Scientist: The target is a HIT domain-containing protein from a Xanthomonadales bacterium: MTTITINPKLKADTFELGQLNGQTLLLMKNSLVPWFIVLPNTHETELFKLDKSERAKLDKNIDLLSGFLVNHFKTEKLNIATIGNIVSQMHVHIIGRCVDDPFWPGVVWGQAKKTEYKKEEVERMIQLLSHEFTNHFCKALL

The starting binder is a nanobody, numbered sequentially along its chain: DVQLQASGGGSVQAGGSLRLSCVASQNLSDFKVFGWYRQVPGSQRERVALIYSDDTEYAGSVEGRFTISRDNAKNSIYLQMNNLKPEDSAVYYCRASLWPSYWGQGTQVTVSS

Predicted complex (target, then binder):
Amino acid sequence: MTTITINPKLKADTFELGQLNGQTLLLMKNSLVPWFIVLPNTHETELFKLDKSERAKLDKNIDLLSGFLVNHFKTEKLNIATIGNIVSQMHVHIIGRCVDDPFWPGVVWGQAKKTEYKKEEVERMIQLLSHEFTNHFCKALL
Amino acid sequence: DVQLQASGGGSVQAGGSLRLSCVASQNLSDFKVFGWYRQVPGSQRERVALIYSDDTEYAGSVEGRFTISRDNAKNSIYLQMNNLKPEDSAVYYCRASLWPSYWGQGTQVTVSS
């Protein structure tokens, strides 16, 4: 079973950008920091149970997104985490941080600070991902 | 290429006021966050004030005395500094973020007792 449905809360809180190496790529609806979420194709809720093949794709995608954030957003620090206390569906956060972001030096979770993306900014993000990852990224059909 | 030009620094006695200005080379609507930061020699830059959307935030040491604002028509960000104290003496920098971050040149503020 490799088909997943995006949890309703994740779907409500994010833009679905597409697929990166077959895993779902989401962008959090908060433009104060570039905040990606990757969903592996699994019904497992804990990383240690993730099958080896899917875990290898996840690891590659974390590295690809980390490089993208460093190169395009001048990220000074990555925050990479799985939490799952509210949404148990396996999802990995990959977040670009800098000393000047409004959350620094704290974490981004549990904060009320928020700014909306403009539509053209999300479209530009998709274009950057498509250009950077030509053979690895497929944009969402909308 | 984005340029930010900070100005308005100077010397003032304690209790006085100064207004810093930061002029951007392009529309302020292109940016998400604006801020003022300060640095004394040998220390890291300290965040003083932020403005994003309709919200502002201040360091505890300046809250109630400093006000950040913007004027989109003039592509300018301001820091109104009232009731200045000697510990406010620093080089002040403006910043616009997040794609990528841009810094202005510093403007010196010196507060004498």

Where do they meet?

Colleague: The site combines target loops, including S31 to P34, V99 to P102 and K113 to K118, with helix residues such as F73, E121 and M125 and the strand residues L27 and F36. The nanobody uses all three CDRs and part of its framework. Every structure and binding effect here is a computational prediction, not a measurement.

Scientist: The first trial is Y52F in CDR2, where the tyrosine rests against target L32 and K113. Is that likely to hurt the interaction?

Colleague: Yes, it likely hurts it. The variant has no reliable placement on the target. Only the hydroxyl is removed, so it may matter, although the contacts show no hydrogen bond to explain why.

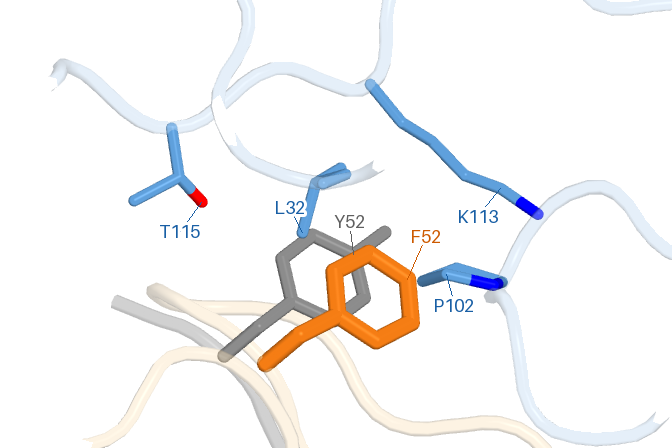
Y52F near target L32, P102, K113 and T115, with the old side chain gray, the new one orange and target residues blue. Throughout, dashed lines are the polar contacts of just the one model drawn; the text goes by what most predictions agree on, which may be fewer bonds.

Scientist: Binder L50, also in CDR2, lies against target P102. Would L50F be a gain or a loss?

Colleague: A predicted loss, with the binding geometry left uncertain. A rigid ring may fit poorly where leucine meets the proline.

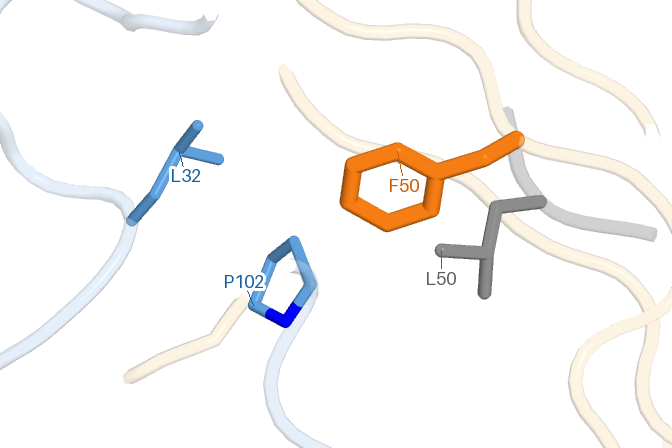
L50F beside target L32 and P102.

Scientist: In CDR1, K32 touches target S31, hydrogen bonds to the E116 backbone and forms a salt bridge with E121. How would you classify K32L?

Colleague: Affinity-reducing, by prediction, and no dependable pose emerges. Leucine can supply neither the hydrogen bond nor the positive charge, which probably accounts for the loss.

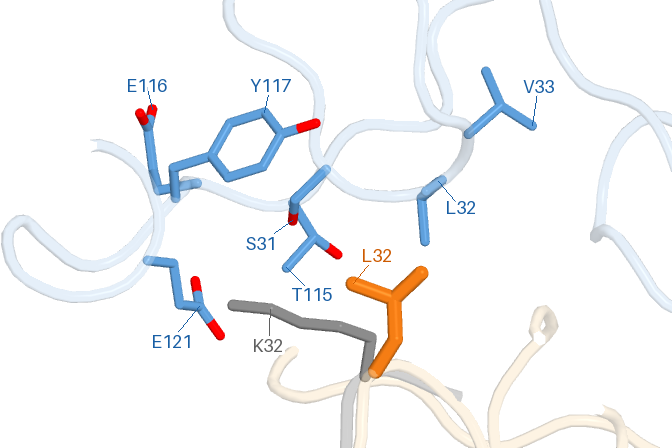
K32L overlaid on the earlier pose, near target S31, E116 and E121.

Scientist: The binder's neighboring V33 contacts target P102. What's the likely effect of V33W?

Colleague: Likely no real change, so it isn't kept. The variant's placement is uncertain, though, and I can't say whether the large ring finds room.

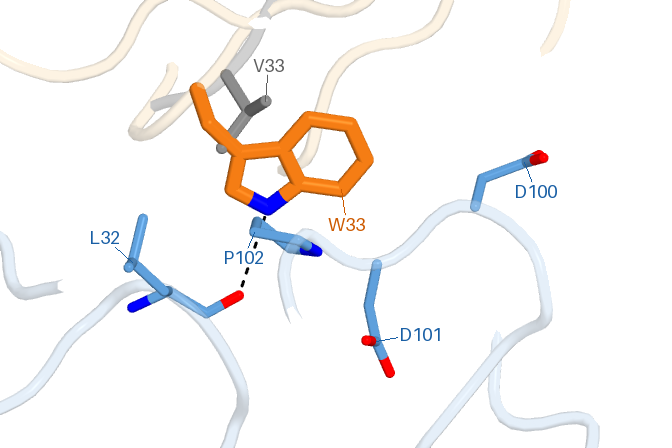
V33W with target L32, D100, D101 and P102.

Scientist: Is V33E, replacing that same valine against target P102, likely to weaken binding?

Colleague: Yes, it probably does. There is no trustworthy pose to inspect, but a carboxylate is plausibly a poor partner for a nonpolar proline ring.

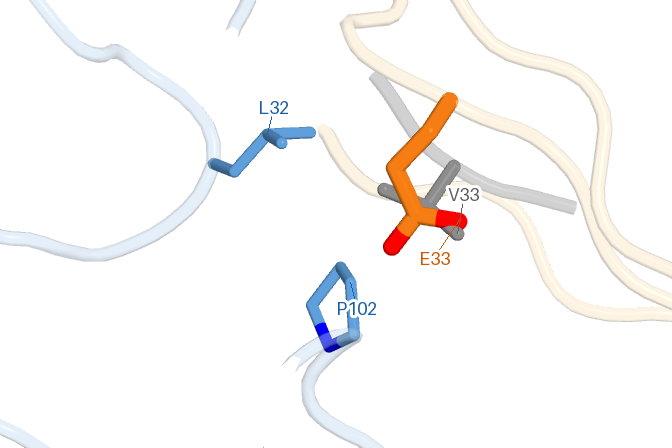
V33E beside target L32 and P102.

Scientist: S53 in CDR2 only grazes target K114 and T115. Is S53T a gain or a loss?

Colleague: A loss in the prediction, and the complex is poorly defined. The added methyl might crowd the loop, but such faint contacts don't explain the result.

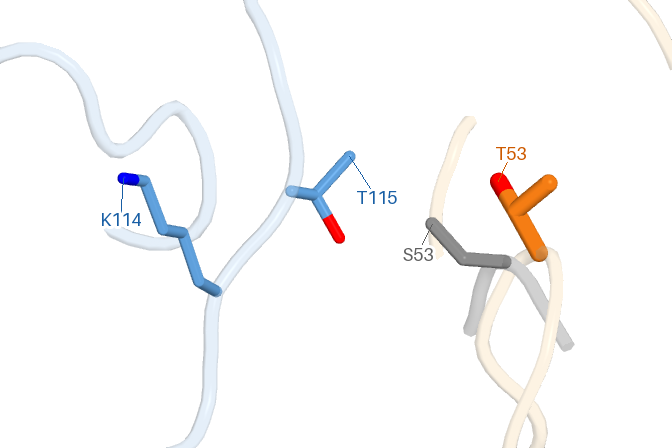
S53T overlaid on the earlier pose, beside target K114 and T115.

Scientist: S29 in CDR1 makes a backbone hydrogen bond to target K118. Where does S29D fall?

Colleague: It's predicted to enhance affinity, and it becomes the running best. The same backbone bond remains. A negative charge near the lysine could help, but no salt bridge appears, so the cause is unresolved.

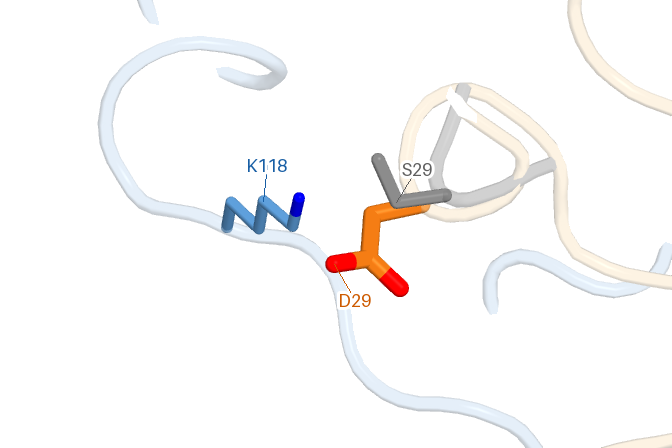
S29D beside target K118.

Scientist: With D29 in place, binder Y52 still leans on target L32 and K113. What should we expect from Y52F now?

Colleague: Likely a loss in binding, again without a reliable pose. The apparent preference for tyrosine survives the CDR1 edit.

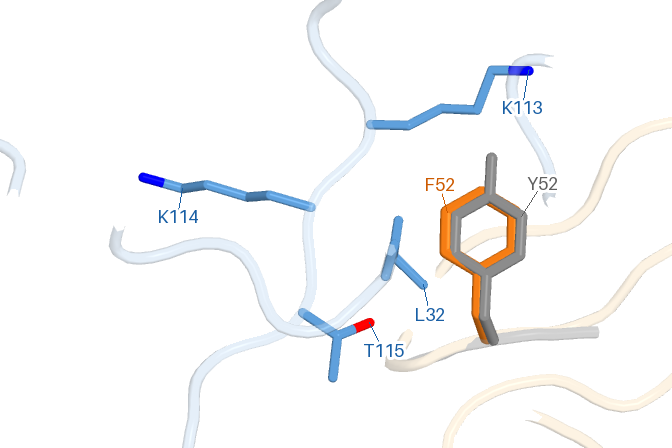
Y52F with target L32, K113, K114 and T115.

Scientist: The binder's P100, in CDR3, starts out against target K74 but has no consistent contact in the running best. Is P100T likely to hurt?

Colleague: No, it should help a great deal, and it's carried forward. The threonine itself just brushes target H72 and F73. Elsewhere, binder L98 now meets target E121 and binder W99 hydrogen bonds to target Y117, while binder E57 loses its packing against target K113. Removing proline's backbone constraint may let CDR3 seat its other side chains better.

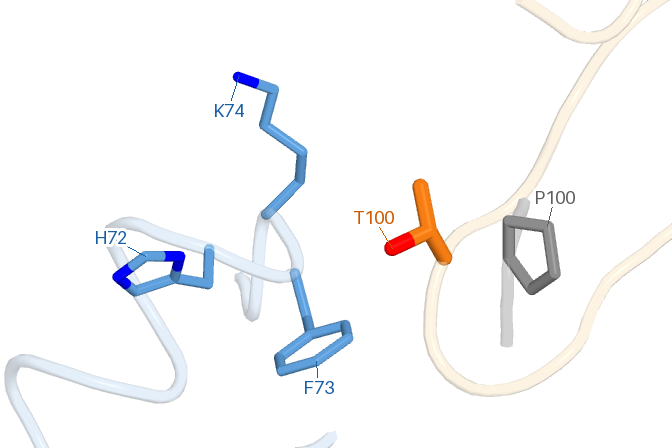
P100T near target H72, F73 and K74, with the old binder overlaid on the new pose.

Scientist: Binder W99 now nestles among target P34, F73, Y117 and M125, with that hydrogen bond to Y117. Would W99G be a gain or a loss?

Colleague: A large predicted loss, with no convincing placement left. Glycine removes both the broad nonpolar surface and the hydrogen-bonding ring nitrogen, which suggests the tryptophan is an anchor.

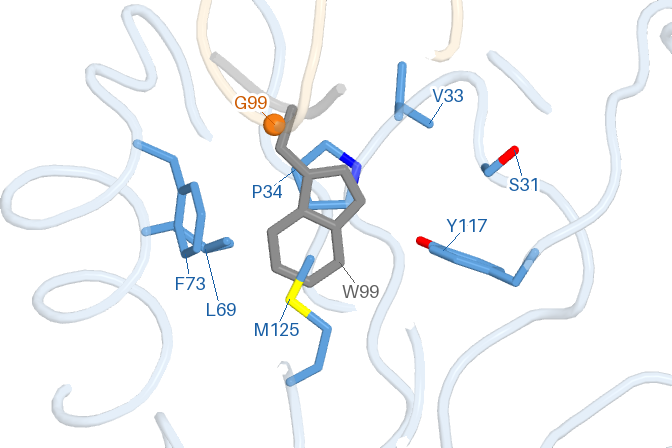
W99G overlaid on the earlier pose, among target P34, L69, F73, Y117 and M125.

Scientist: How would you classify Y52Q, replacing the binder's ring against target L32 and K113?

Colleague: Strongly affinity-reducing, as modelled, and the pose is uncertain. Glutamine is polar but has no flat ring to lay against the leucine and the lysine's carbon chain. Taken with phenylalanine, this suggests that neither polarity nor a ring alone is enough.

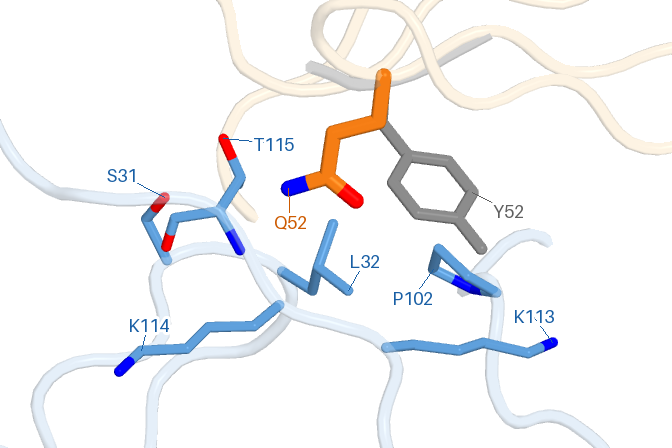
Y52Q overlaid on the earlier pose, near target L32, P102, K113 and T115.

Scientist: Binder D29 has its backbone hydrogen bond to target K118. What's the likely effect of D29E?

Colleague: Likely no real change, so aspartate stays. The bond persists, and binder E57 regains its packing on target K113. A backbone contact presumably depends little on side-chain length.

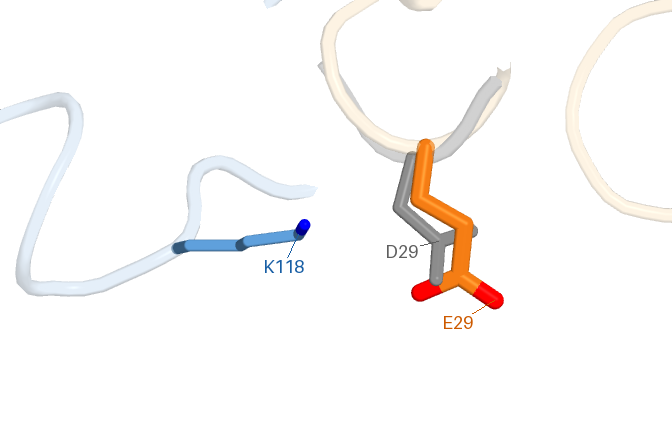
D29E beside target K118.

Scientist: L98 in CDR3 sits against target E121. Is L98F likely to harm the interaction?

Colleague: No, it should improve it, and this is the new running best. The phenylalanine reaches target Y117 and M125 as well as E121. Binder R47 also gains a hydrogen bond to the backbone of target D100, and binder T100 gains one to that of target F73. The broader ring probably covers this patch more fully, with tyrosine and methionine both good partners for an aromatic group.

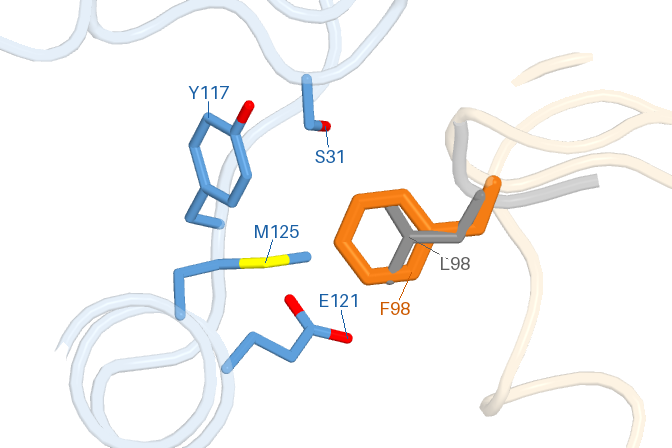
L98F with target S31, Y117, E121 and M125.

Scientist: Binder V33 still touches target P102. Is V33I a gain or a loss?

Colleague: Neither one, by prediction, and valine stays. Isoleucine adds a contact with target L32 to no evident benefit. The position seems to tolerate larger nonpolar groups better than a negative charge.

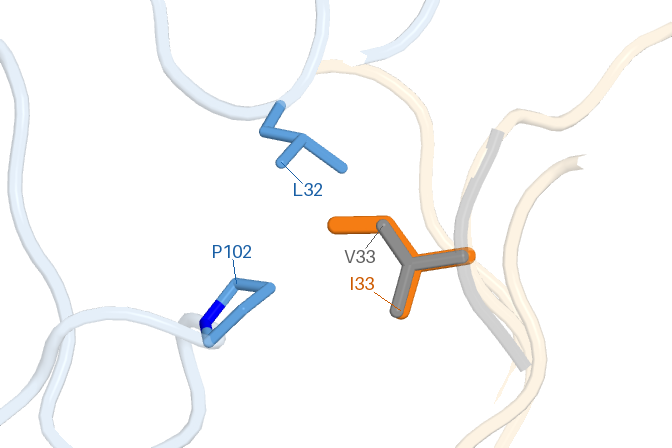
V33I beside target L32 and P102.

Scientist: D55 in CDR2 has no lasting contact with the target. How does D55N classify?

Colleague: Neutral in the prediction, so it isn't adopted. The asparagine makes no stable contact either, which may be why the charge matters little. Other contacts shuffle: target T115 gains binder K32 and S53 as partners but loses Y52. Binder R47 drops its bond to target D100 and lies near the like-charged target K113.

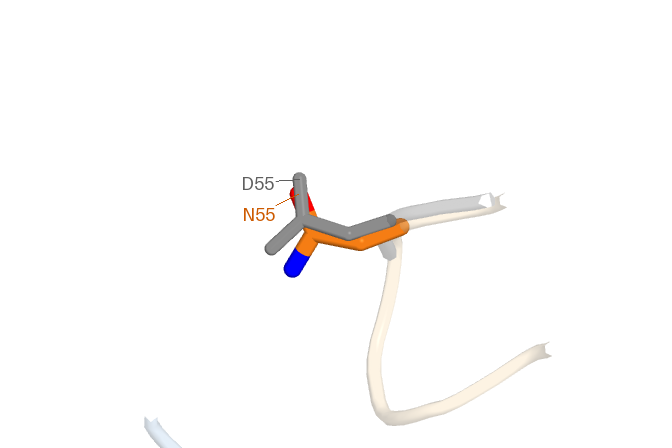
D55N, with no target residue close enough to be drawn.

Scientist: In the running best, binder Y52 lies against target L32, K113 and T115. What would Y52G likely do?

Colleague: Likely reduce binding. Glycine keeps no regular contact, and binder R47 loses its bond to the target D100 backbone. Binder K32 picks up target T115 and binder V33 picks up target L32, but these apparently can't replace the tyrosine.

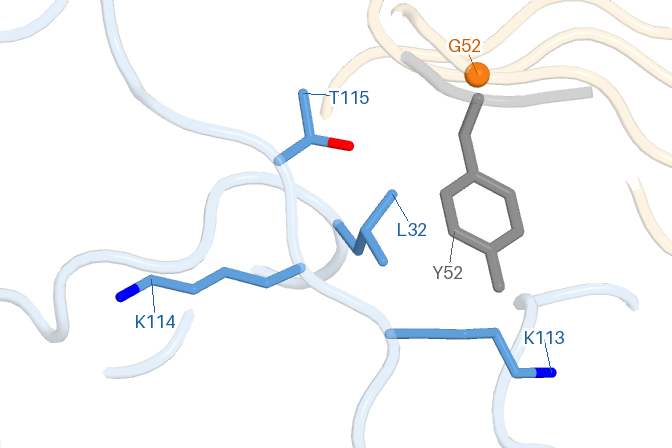
Y52G with target L32, K113, K114 and T115.

Scientist: Binder F98 covers target Y117, E121 and M125. Is F98R likely to hurt?

Colleague: Yes, it likely hurts badly. Arginine might seem a partner for E121, yet it holds no steady contact. Binder W99 loses target L27 and F36, instead touching target V33 and bonding to the S31 backbone, and binder Y37 loses its hydrogen bond to target D100. I infer that a nonpolar residue at 98 both covers its own patch and helps position the tryptophan.

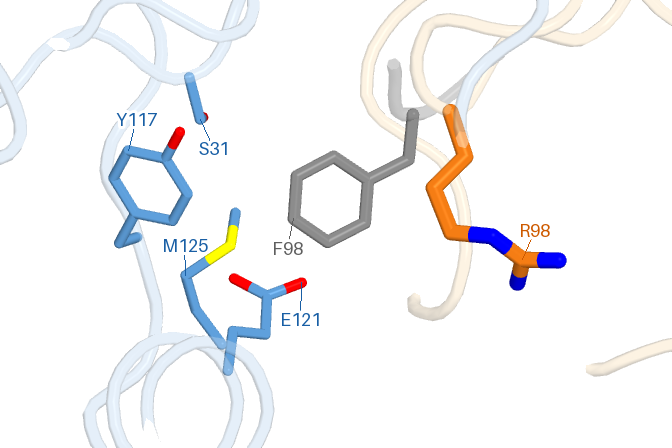
F98R with target S31, Y117, E121 and M125.

Scientist: Would D29G, at the binder's backbone hydrogen bond to target K118, be a gain or a loss?

Colleague: Neither is predicted, so D29 remains. Glycine keeps the bond. Since it does about as well as either acidic residue, charge is a doubtful explanation for the earlier gain over serine.

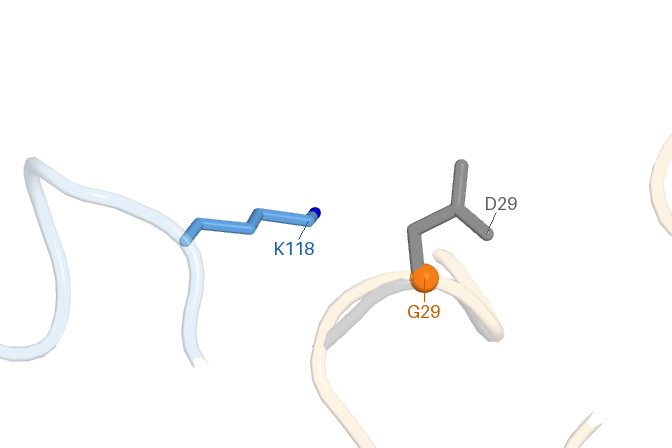
D29G beside target K118.

Scientist: Which design comes out best overall?

Colleague: The one carrying S29D, P100T and L98F. It has a confidently modelled interface and is predicted to bind far better than the start.

Its sequence is: DVQLQASGGGSVQAGGSLRLSCVASQNLDDFKVFGWYRQVPGSQRERVALIYSDDTEYAGSVEGRFTISRDNAKNSIYLQMNNLKPEDSAVYYCRASFWTSYWGQGTQVTVSS

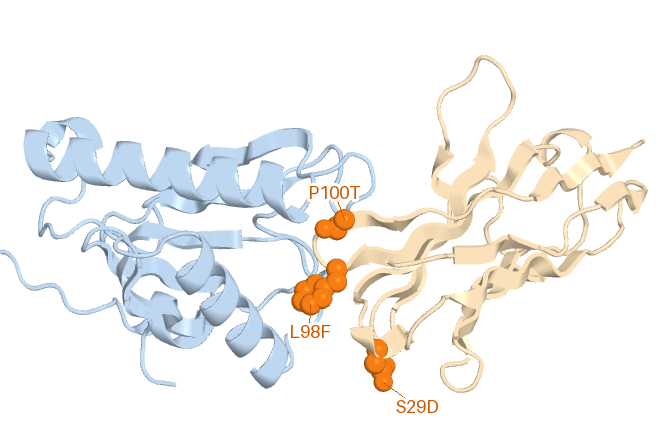
The final complex, with the target pale blue, the binder pale orange and the side chains that differ from the start as orange spheres.

Scientist: So what does this target want from a binder?

Colleague: The predictions favor a CDR3 that fills its hydrophobic patch. Binder W99 sits among target L27, P34, F36, L69, F73, Y117 and M125, and F98 lies alongside on Y117, E121 and M125. Threonine at binder position 100 is much preferred to proline, perhaps because it lets that pair settle.

They also favor the binder's lysine at 32 for target E116 and E121, tyrosine at 52 for target L32, K113 and T115, and leucine at 50 with a nonpolar residue at 33 for target P102. Binder Y37, R47, R95 and W103 gather around target D100, and binder E57 pairs with target K113, though no trial tests them. Position 29 accepts aspartate, glutamate or glycine, and 55 accepts aspartate or asparagine.

On the binder, the predictions argue against glycine at 99, arginine at 98, leucine at 32, glutamate at 33, phenylalanine at 50, threonine at 53 and every replacement tried for Y52.